# A nanobody against a Streptomyces LuxR-related regulator

Target, a LuxR C-terminal-related transcriptional regulator from Streptomyces: MSRPGGRLTAHQLDLLRRFAAGETIQQIAVRDRVAASNVGKTAARLRARLGAKSLPHAVDIGHRLGLLGDER

Starting nanobody: QVQLQESGGGLVQAGGSLRLSCTASGRTFSLYHMGWFRQAPGKEREFVATVYRKSGSTDYADSVKGRFTISRDNAKNTVYLQMNSLKPEDTAVYYCAAVSPADPGSPEFSLYWGQGTQVTVSS

Modelled complex:
Amino acid sequence: MSRPGGRLTAHQLDLLRRFAAGETIQQIAVRDRVAASNVGKTAARLRARLGAKSLPHAVDIGHRLGLLGDER
Amino acid sequence: QVQLQESGGGLVQAGGSLRLSCTASGRTFSLYHMGWFRQAPGKEREFVATVYRKSGSTDYADSVKGRFTISRDNAKNTVYLQMNSLKPEDTAVYYCAAVSPADPGSPEFSLYWGQGTQVTVSS
């Protein structure tokens, strides 16, 4: 397996937190007035950096690594 | 840039113990949340344990609570996973992970993964 990881941009972290809050790609696309395909591409890059195979998996990794905004 | 190197993997009988180490090439190790994940063949990477940078508090997957202990030694830039009462189900590649702010005050993070160390628990 290649090494995932790298810089998680502010936009990627925002998306991760919105997915954790239960927003879907379609909802984000509507609210942000962007194409759903663009949100999907950003979500795919986010998943790759986290080493995740799905958005729920990405959310779990983000939660466990303290990326979802909570200081610990 | 941070590099993570895991060590301590190997073959062990069920019921046995193993201690994994992960050394970070970092200057301010105390700034990192450190964690262990594992991946068995055909499965997605699974959370095992995290130790958080500020409080030193820990979190564990339910499947390992009471058997595994994560700890850190900031002076040695090292995080450990003590694995006791090992089961065949614990067989996996174990990956070290580290998260830090990308820069002081930055809302962005840098995430680092190690290359992994194989743990095999024979029945």
């Amino acid at each position: 397996m290649s090494r995932p990881g790298g810089r998680l941009t502010a936009h990627q972290l925002d998306l991760l937190r919105r997915f954790a809050a239960g927003e879907t790609i379609q909802q984000i696309a509507v609210r942000d007035r962007v194409a759903a395909s663009n949100v999907g591409k950003t979500a795919a890059r986010l998943r790759a950096r986290l080493g995740a195979k799905s958005l729920p998996h990405a959310v779990d990794i983000g939660h466990r690594l303290g990326l979802l905004g909570d200081e610990r | 840039q941070v590099q993570l190197q895991e060590s301590g993997g190997g073959l062990v009988q069920a019921g046995g113990s193993l201690r994994l180490s992960c050394t970070a090439s970092g200057r301010t190790f105390s700034l990192y949340h450190m964690g262990w994940f594992r991946q068995a063949p055909g499965k997605e990477r699974e959370f095992v344990a995290t130790v958080y940078r500020k409080s030193g508090s820990t979190d564990y997957a339910d499947s390992v609570k009471g058997r595994f202990t994560i700890s850190r030694d900031n002076a040695k830039n090292t995080v450990y996973l003590q694995m006791n009462s090992l089961k065949p189900e614990d067989t996996a590649v174990y990956y070290c992970a580290a998260v830090s702010p990308a820069d002081p005050g930055s809302p962005e993070f840098s995430l680092y993964w190690g290359q992994g160390t194989q743990v095999t628990v024979s029945s």

The site spanned the target's N-terminal loop (Arg3 to Thr9), a helical surface including Leu13, Leu50, Ile61, Arg64 and Leu65, and a tail ending in Glu71 and Arg72. Nanobody numbering is sequential along the chain. All structures and effects were computed, not measured.

## 1. Y52D and D59E

The Y52D/D59E variant was predicted to bind about as well as the starting design, which remained the running best. In CDR2, Glu59 preserved the salt bridge to target Arg64, while Asp52 lost the tyrosine's hydrogen bonds to Arg64 and Arg72. Those bonds apparently contributed little.

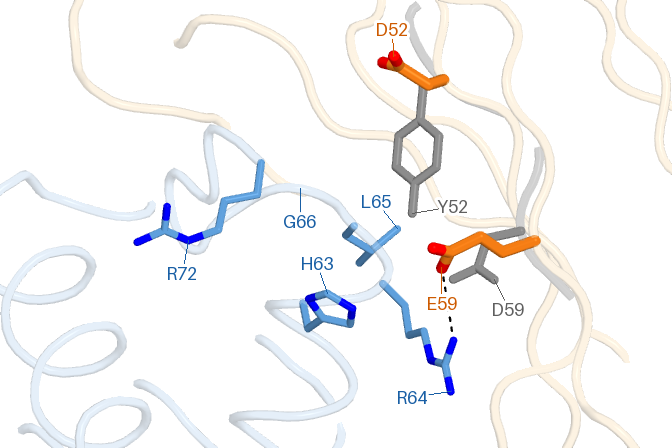
Y52D and D59E near target Arg64 and Arg72, with old side chains gray, new ones orange and target residues blue. Each close-up shows one of several predicted models, with close polar atoms joined by dashes; the description keeps to bonds found in a majority of the models.

## 2. S55G and L111M

The S55G/L111M variant's predicted affinity decreased. Ser55 in CDR2 had only grazed target Arg72. In CDR3, Met111 retained the leucine's backbone hydrogen bond to target Gly6 and packing against Leu8 and Leu50, but lost Gly5. These small differences left the decline unexplained.

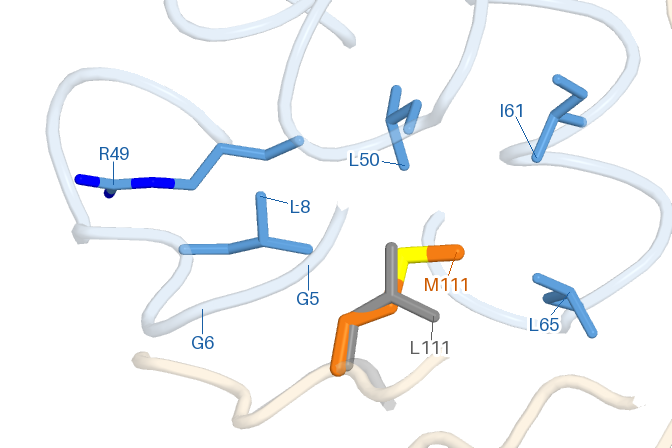
L111M among target Gly5, Gly6, Leu8 and Leu50.

## 3. S57L and E108V

S57L with E108V gave a worse binder in the model. Leu57 found no stable contact. In CDR3, Val108 still lay against the target's N-terminal segment, but the glutamate's salt bridge to Arg7 and hydrogen bond to the Ala10 backbone disappeared. Packing alone probably could not replace them.

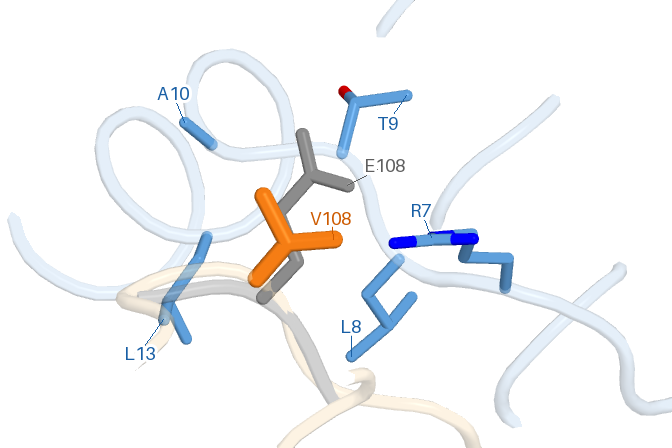
E108V beside target Arg7, Thr9 and Ala10.

## 4. A97Y and S110W

Modelled engagement by the A97Y/S110W variant waned. Tyr97 touched target Leu65, as alanine had, and Trp110 rested on Gly6 and Arg7, which serine had only brushed. Meanwhile, CDR2 lost hydrogen bonds to target Arg64 and Arg72. The added bulk may have shifted the nanobody.

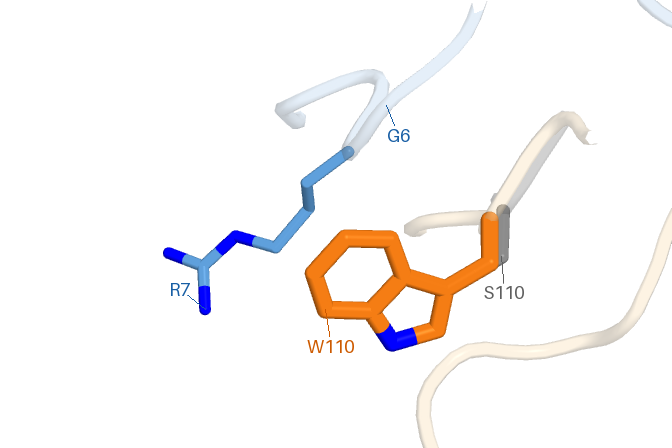
S110W beside target Gly6 and Arg7.

## 5. E108D, S110D and L111V

Predicted affinity following E108D, S110D and L111V turned out higher, and this variant became the running best. Asp110 formed a salt bridge to target Arg7, while positions 103 and 108 gave up theirs. Asp108 kept the hydrogen bond to target Ala10, and Val111 held on to Gly6, Leu8 and Leu50.

Framework Trp113 gained packing on target Leu50 and a hydrogen bond to the Arg49 backbone. Shorter side chains may have let CDR3 settle better, though no single mutation could be credited.

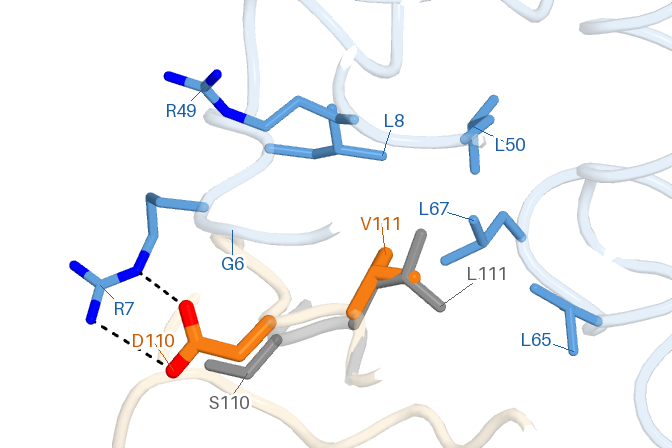
L111V and S110D near target Gly6, Arg7, Leu8 and Leu50.

## 6. D108I and F109D

The D108I/F109D variant was predicted to bind far worse. Ile108 lost the hydrogen bond to target Ala10. Asp109 lost the phenylalanine's packing on target Leu13 and its backbone bond to Leu8. A carboxylate among leucines is costly to desolvate, which plausibly compounded the damage.

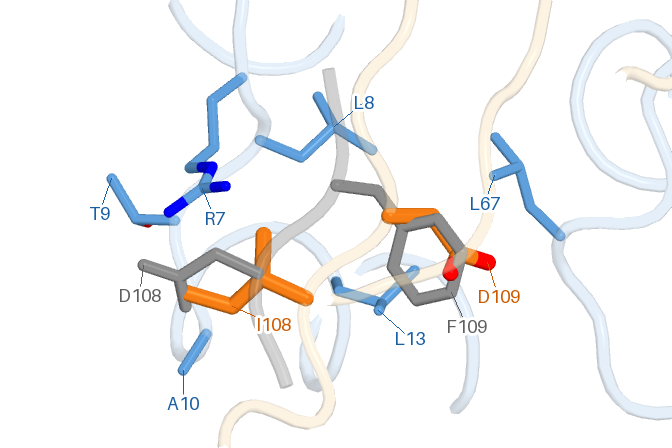
D108I and F109D near target Leu8, Ala10, Leu13 and Leu67.

## 7. Y52P, D110G and V111A

The Y52P/D110G/V111A variant's predicted affinity fell sharply. The model could not place it reliably on the target, so no new contacts could be read. Removing both the acid facing target Arg7 and the valine against Leu8 may have loosened CDR3.

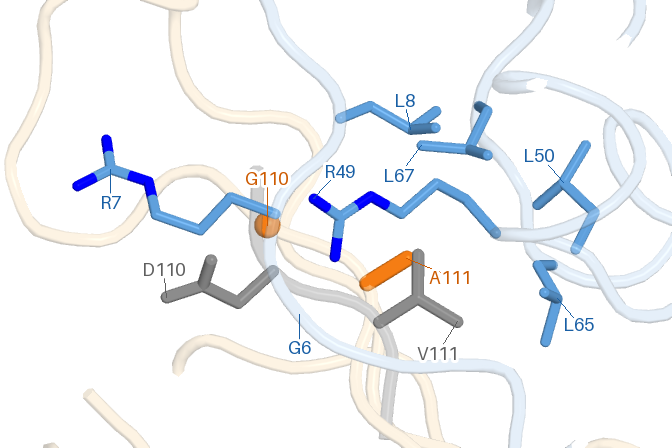
V111A and D110G with target Gly6, Arg7, Leu8 and Leu50.

## 8. S55A, S57G and D110S

S55A, S57G and D110S together brought little change in predicted binding, and step 5 remained the running best. Neither altered CDR2 residue held a contact. Ser110 lost the salt bridge to target Arg7, but the nanobody's Asp103 and Asp108 each formed one, perhaps compensating.

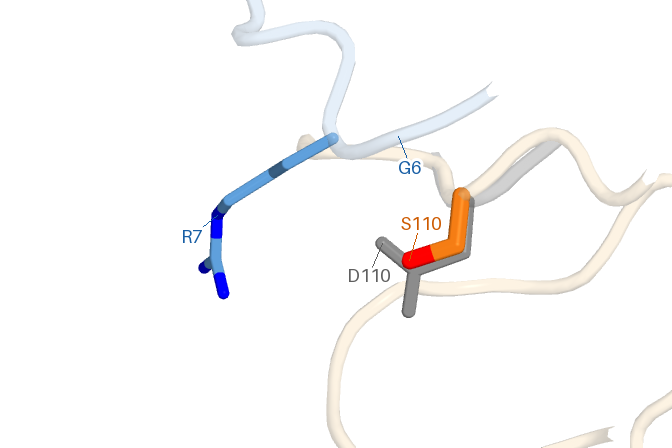
D110S beside target Gly6 and Arg7.

## 9. T50K, S55W and A97V

Computed engagement by the T50K/S55W/A97V variant weakened. Lys50 gained a hydrogen bond to the target's Arg64 backbone, Val97 stayed on Leu65, and Trp55 lost touch with Arg72. The nanobody's His33 also lost its packing on target Leu65 and Gly66, possibly crowded out by larger neighbours.

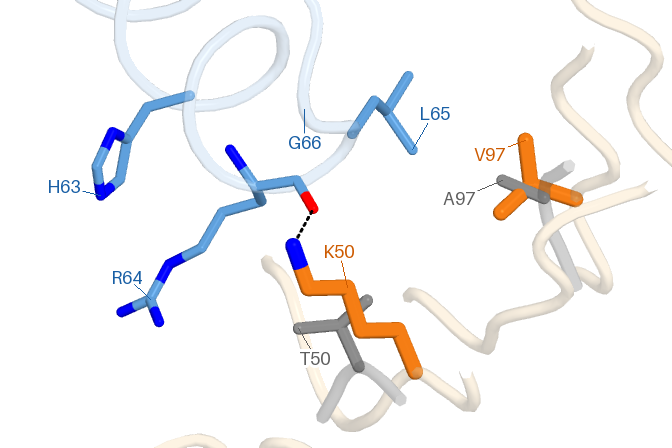
T50K and A97V near target Arg64, Leu65 and Gly66.

## 10. Y32R and H33K

Predicted affinity following Y32R and H33K turned out higher, making this variant the running best. In CDR1, the tyrosine and histidine had only packed against the target. Arg32 now hydrogen-bonded to the backbone of target Glu71, despite lying near positively charged Arg72. Lys33 bonded to the backbone of target Arg64 and still touched Leu65.

Carbonyls at a helix's C-terminal end often lack partners and welcome positive donors, which may explain the lysine's fit. The two mutations' contributions were not separated.

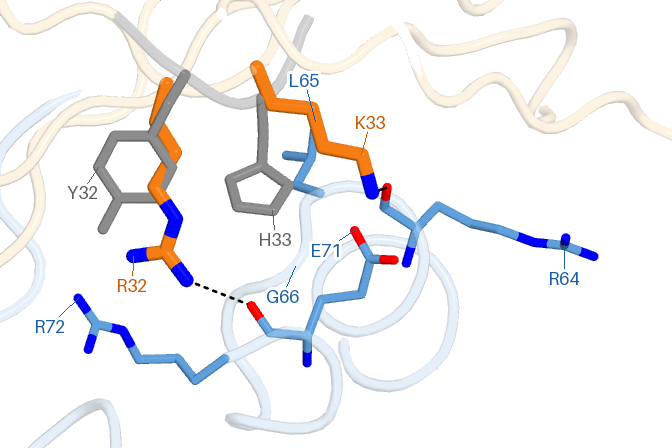
H33K and Y32R near target Arg64, Leu65, Glu71 and Arg72.

## 11. P107G, F109L and V111I

The P107G/F109L/V111I variant was predicted to bind much like step 10, which stayed the running best. Gly107 had less contact with target Ala10. Leu109 kept Leu13 but lost Leu67, while Ile111 added Leu50 and Leu67. Both backbone bonds, to target Leu8 and Gly6, survived, suggesting that similar hydrophobic residues could share the packing.

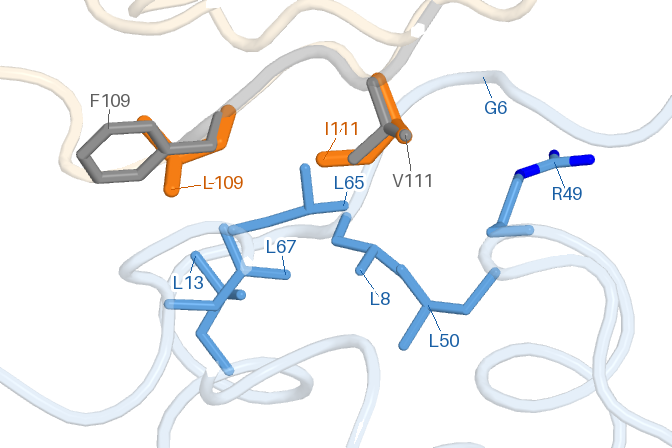
V111I and F109L among target Leu8, Leu13, Leu50 and Leu67.

## 12. R32D, F109G and D110E

The R32D/F109G/D110E variant's predicted affinity decreased. Asp32 lost the bond to target Glu71, while Glu110 maintained the Arg7 salt bridge. Gly109 kept its backbone bond to target Leu8 but left Leu13 and Leu67 without its cover, hinting that the side chain mattered too.

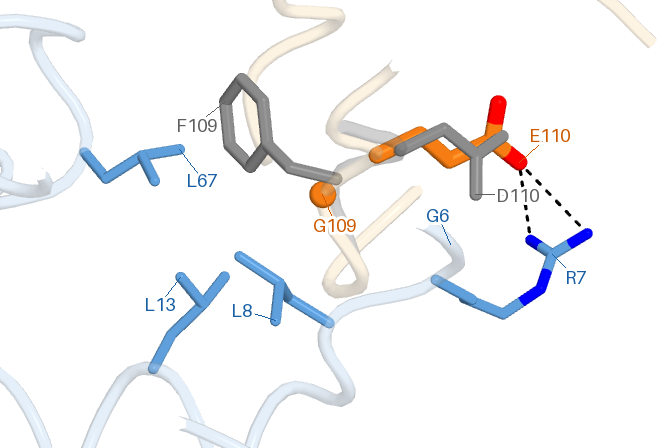
F109G and D110E near target Arg7, Leu8, Leu13 and Leu67.

## 13. T50Y, Y52R and V111L

T50Y, Y52R and V111L produced a poorer predicted binder. Tyr50 remained marginal, Arg52 gained a salt bridge to target Glu71, and Leu111 added packing on Gly5, Leu50 and Leu65. However, the nanobody's Trp113 lost target Ile61, so the longer leucine may have gained contacts at its neighbour's expense.

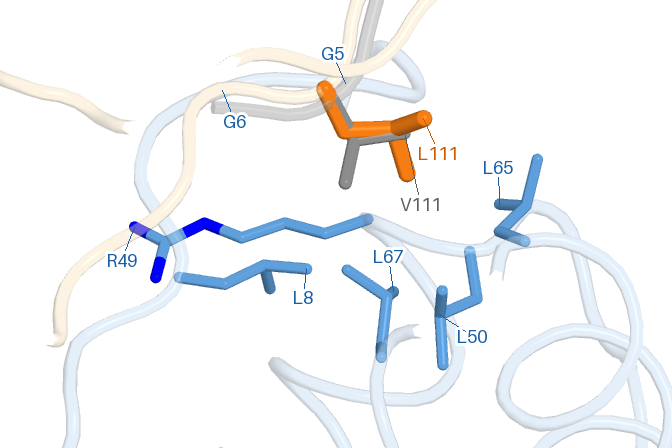
V111L among target Gly5, Leu8, Leu50 and Leu65.

## 14. R32Y, V99L and D110S

Modelled engagement by the R32Y/V99L/D110S variant dropped steeply. Tyr32 lost the hydrogen bond to target Glu71, and Leu99 in CDR3 traded the valine's contact with Leu65 for Leu67. The nanobody's Asp103 and Asp108 again took over target Arg7. Since D110S had been tolerated in step 8, the other two mutations were likelier causes.

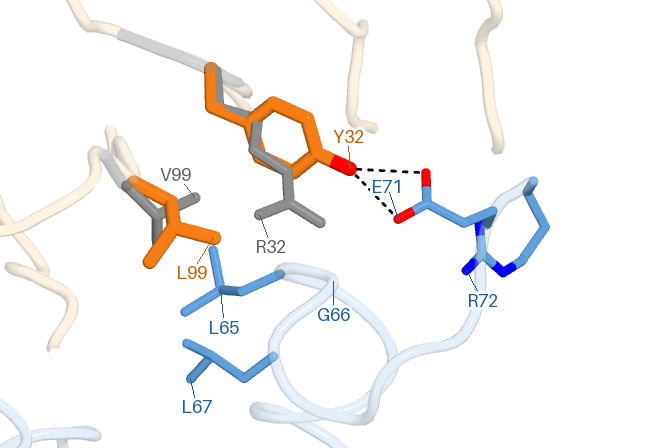
R32Y and V99L near target Leu65, Leu67 and Glu71.

## 15. D108P, D110Q and V111A

Predicted affinity following D108P, D110Q and V111A turned out far lower. Pro108 lost the hydrogen bond to target Ala10, neutral Gln110 merely lay against Arg7, and Ala111 lost the Gly6 backbone bond and scarcely reached Leu8. The nanobody's Phe109 also lost its bond to target Leu8, suggesting that CDR3's backbone pairing had come undone.

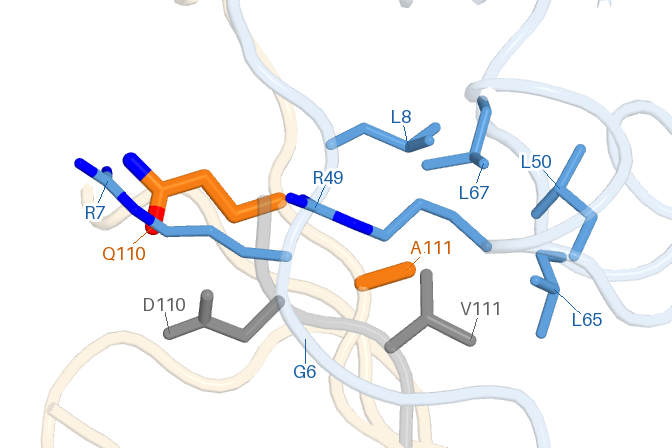
V111A and D110Q near target Gly6, Arg7 and Leu8.

## 16. Y52F, D108E and V111L

The Y52F/D108E/V111L variant was predicted to bind worse. Phe52, lacking a hydroxyl, lost the hydrogen bond to target Glu71. Glu108 added a salt bridge to Arg7, and Leu111 packed more widely. As in step 13, the nanobody's Trp113 lost target Ile61, consistent with leucine fitting less well than valine.

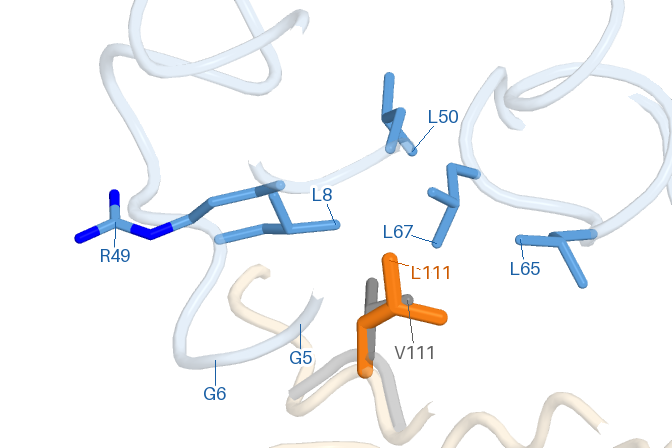
V111L beside target Gly6, Leu8, Leu50 and Leu65.

## 17. R32Q, Y52P and P107V

The R32Q/Y52P/P107V variant's predicted affinity was roughly maintained, leaving the running best in place. Gln32 and Pro52 lost their hydrogen bonds to target Glu71, but the nanobody's Lys33 switched from the Arg64 backbone to that of Glu71, perhaps compensating. Val107 packed on target Ala10 as proline had. The tolerance of Y52P here pointed to the CDR3 mutations as the trouble in step 7.

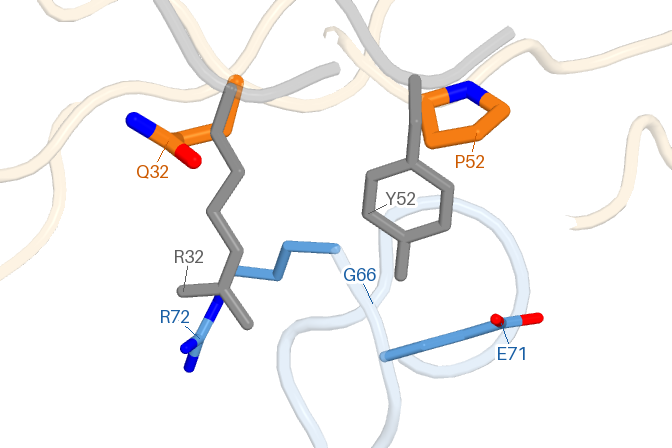
R32Q and Y52P near target Glu71 and Arg72.

## The resulting design

The best design overall came from step 10 and carried Y32R, H33K, E108D, S110D and L111V. It was predicted to bind far better than the starting nanobody, with a confidently modelled interface.

Final sequence: QVQLQESGGGLVQAGGSLRLSCTASGRTFSLRKMGWFRQAPGKEREFVATVYRKSGSTDYADSVKGRFTISRDNAKNTVYLQMNSLKPEDTAVYYCAAVSPADPGSPDFDVYWGQGTQVTVSS

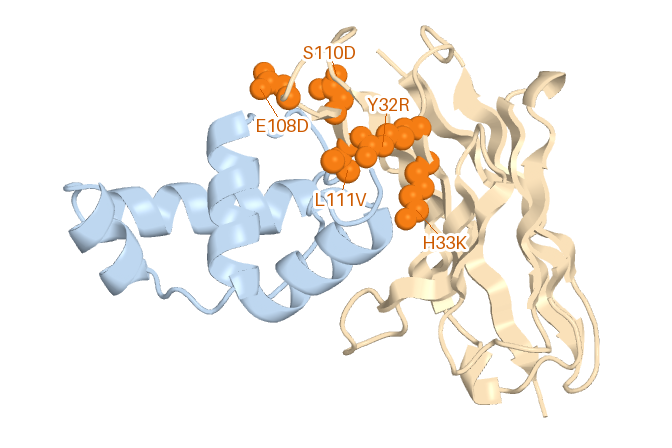
The final complex, with the target pale blue, the nanobody pale orange and the mutated side chains as orange spheres.

## What the target wanted

The predictions favored a CDR3 hydrogen-bonded to the target backbone at Gly6, Leu8 and Ala10, through nanobody positions 111, 109 and 108. They preferred aspartate at 108, an acid within reach of target Arg7, phenylalanine or leucine at 109, and valine or isoleucine at 111. In CDR1, they favored long hydrogen-bond donors, best represented by Arg32 and Lys33, directed at the target's Glu71 and Arg64 backbone.

Framework Phe37, Trp113 and Phe47, never varied, packed on the target's helices, as did Val99. Tyr52 appeared replaceable, and larger residues at 50, 55, 57 and 97 brought no evident benefit.

Although mutations always came in combination, the predictions argued against nonpolar residues at 108, aspartate or glycine at 109, and alanine, leucine or methionine at 111. Extra contacts were no guarantee of higher predicted affinity.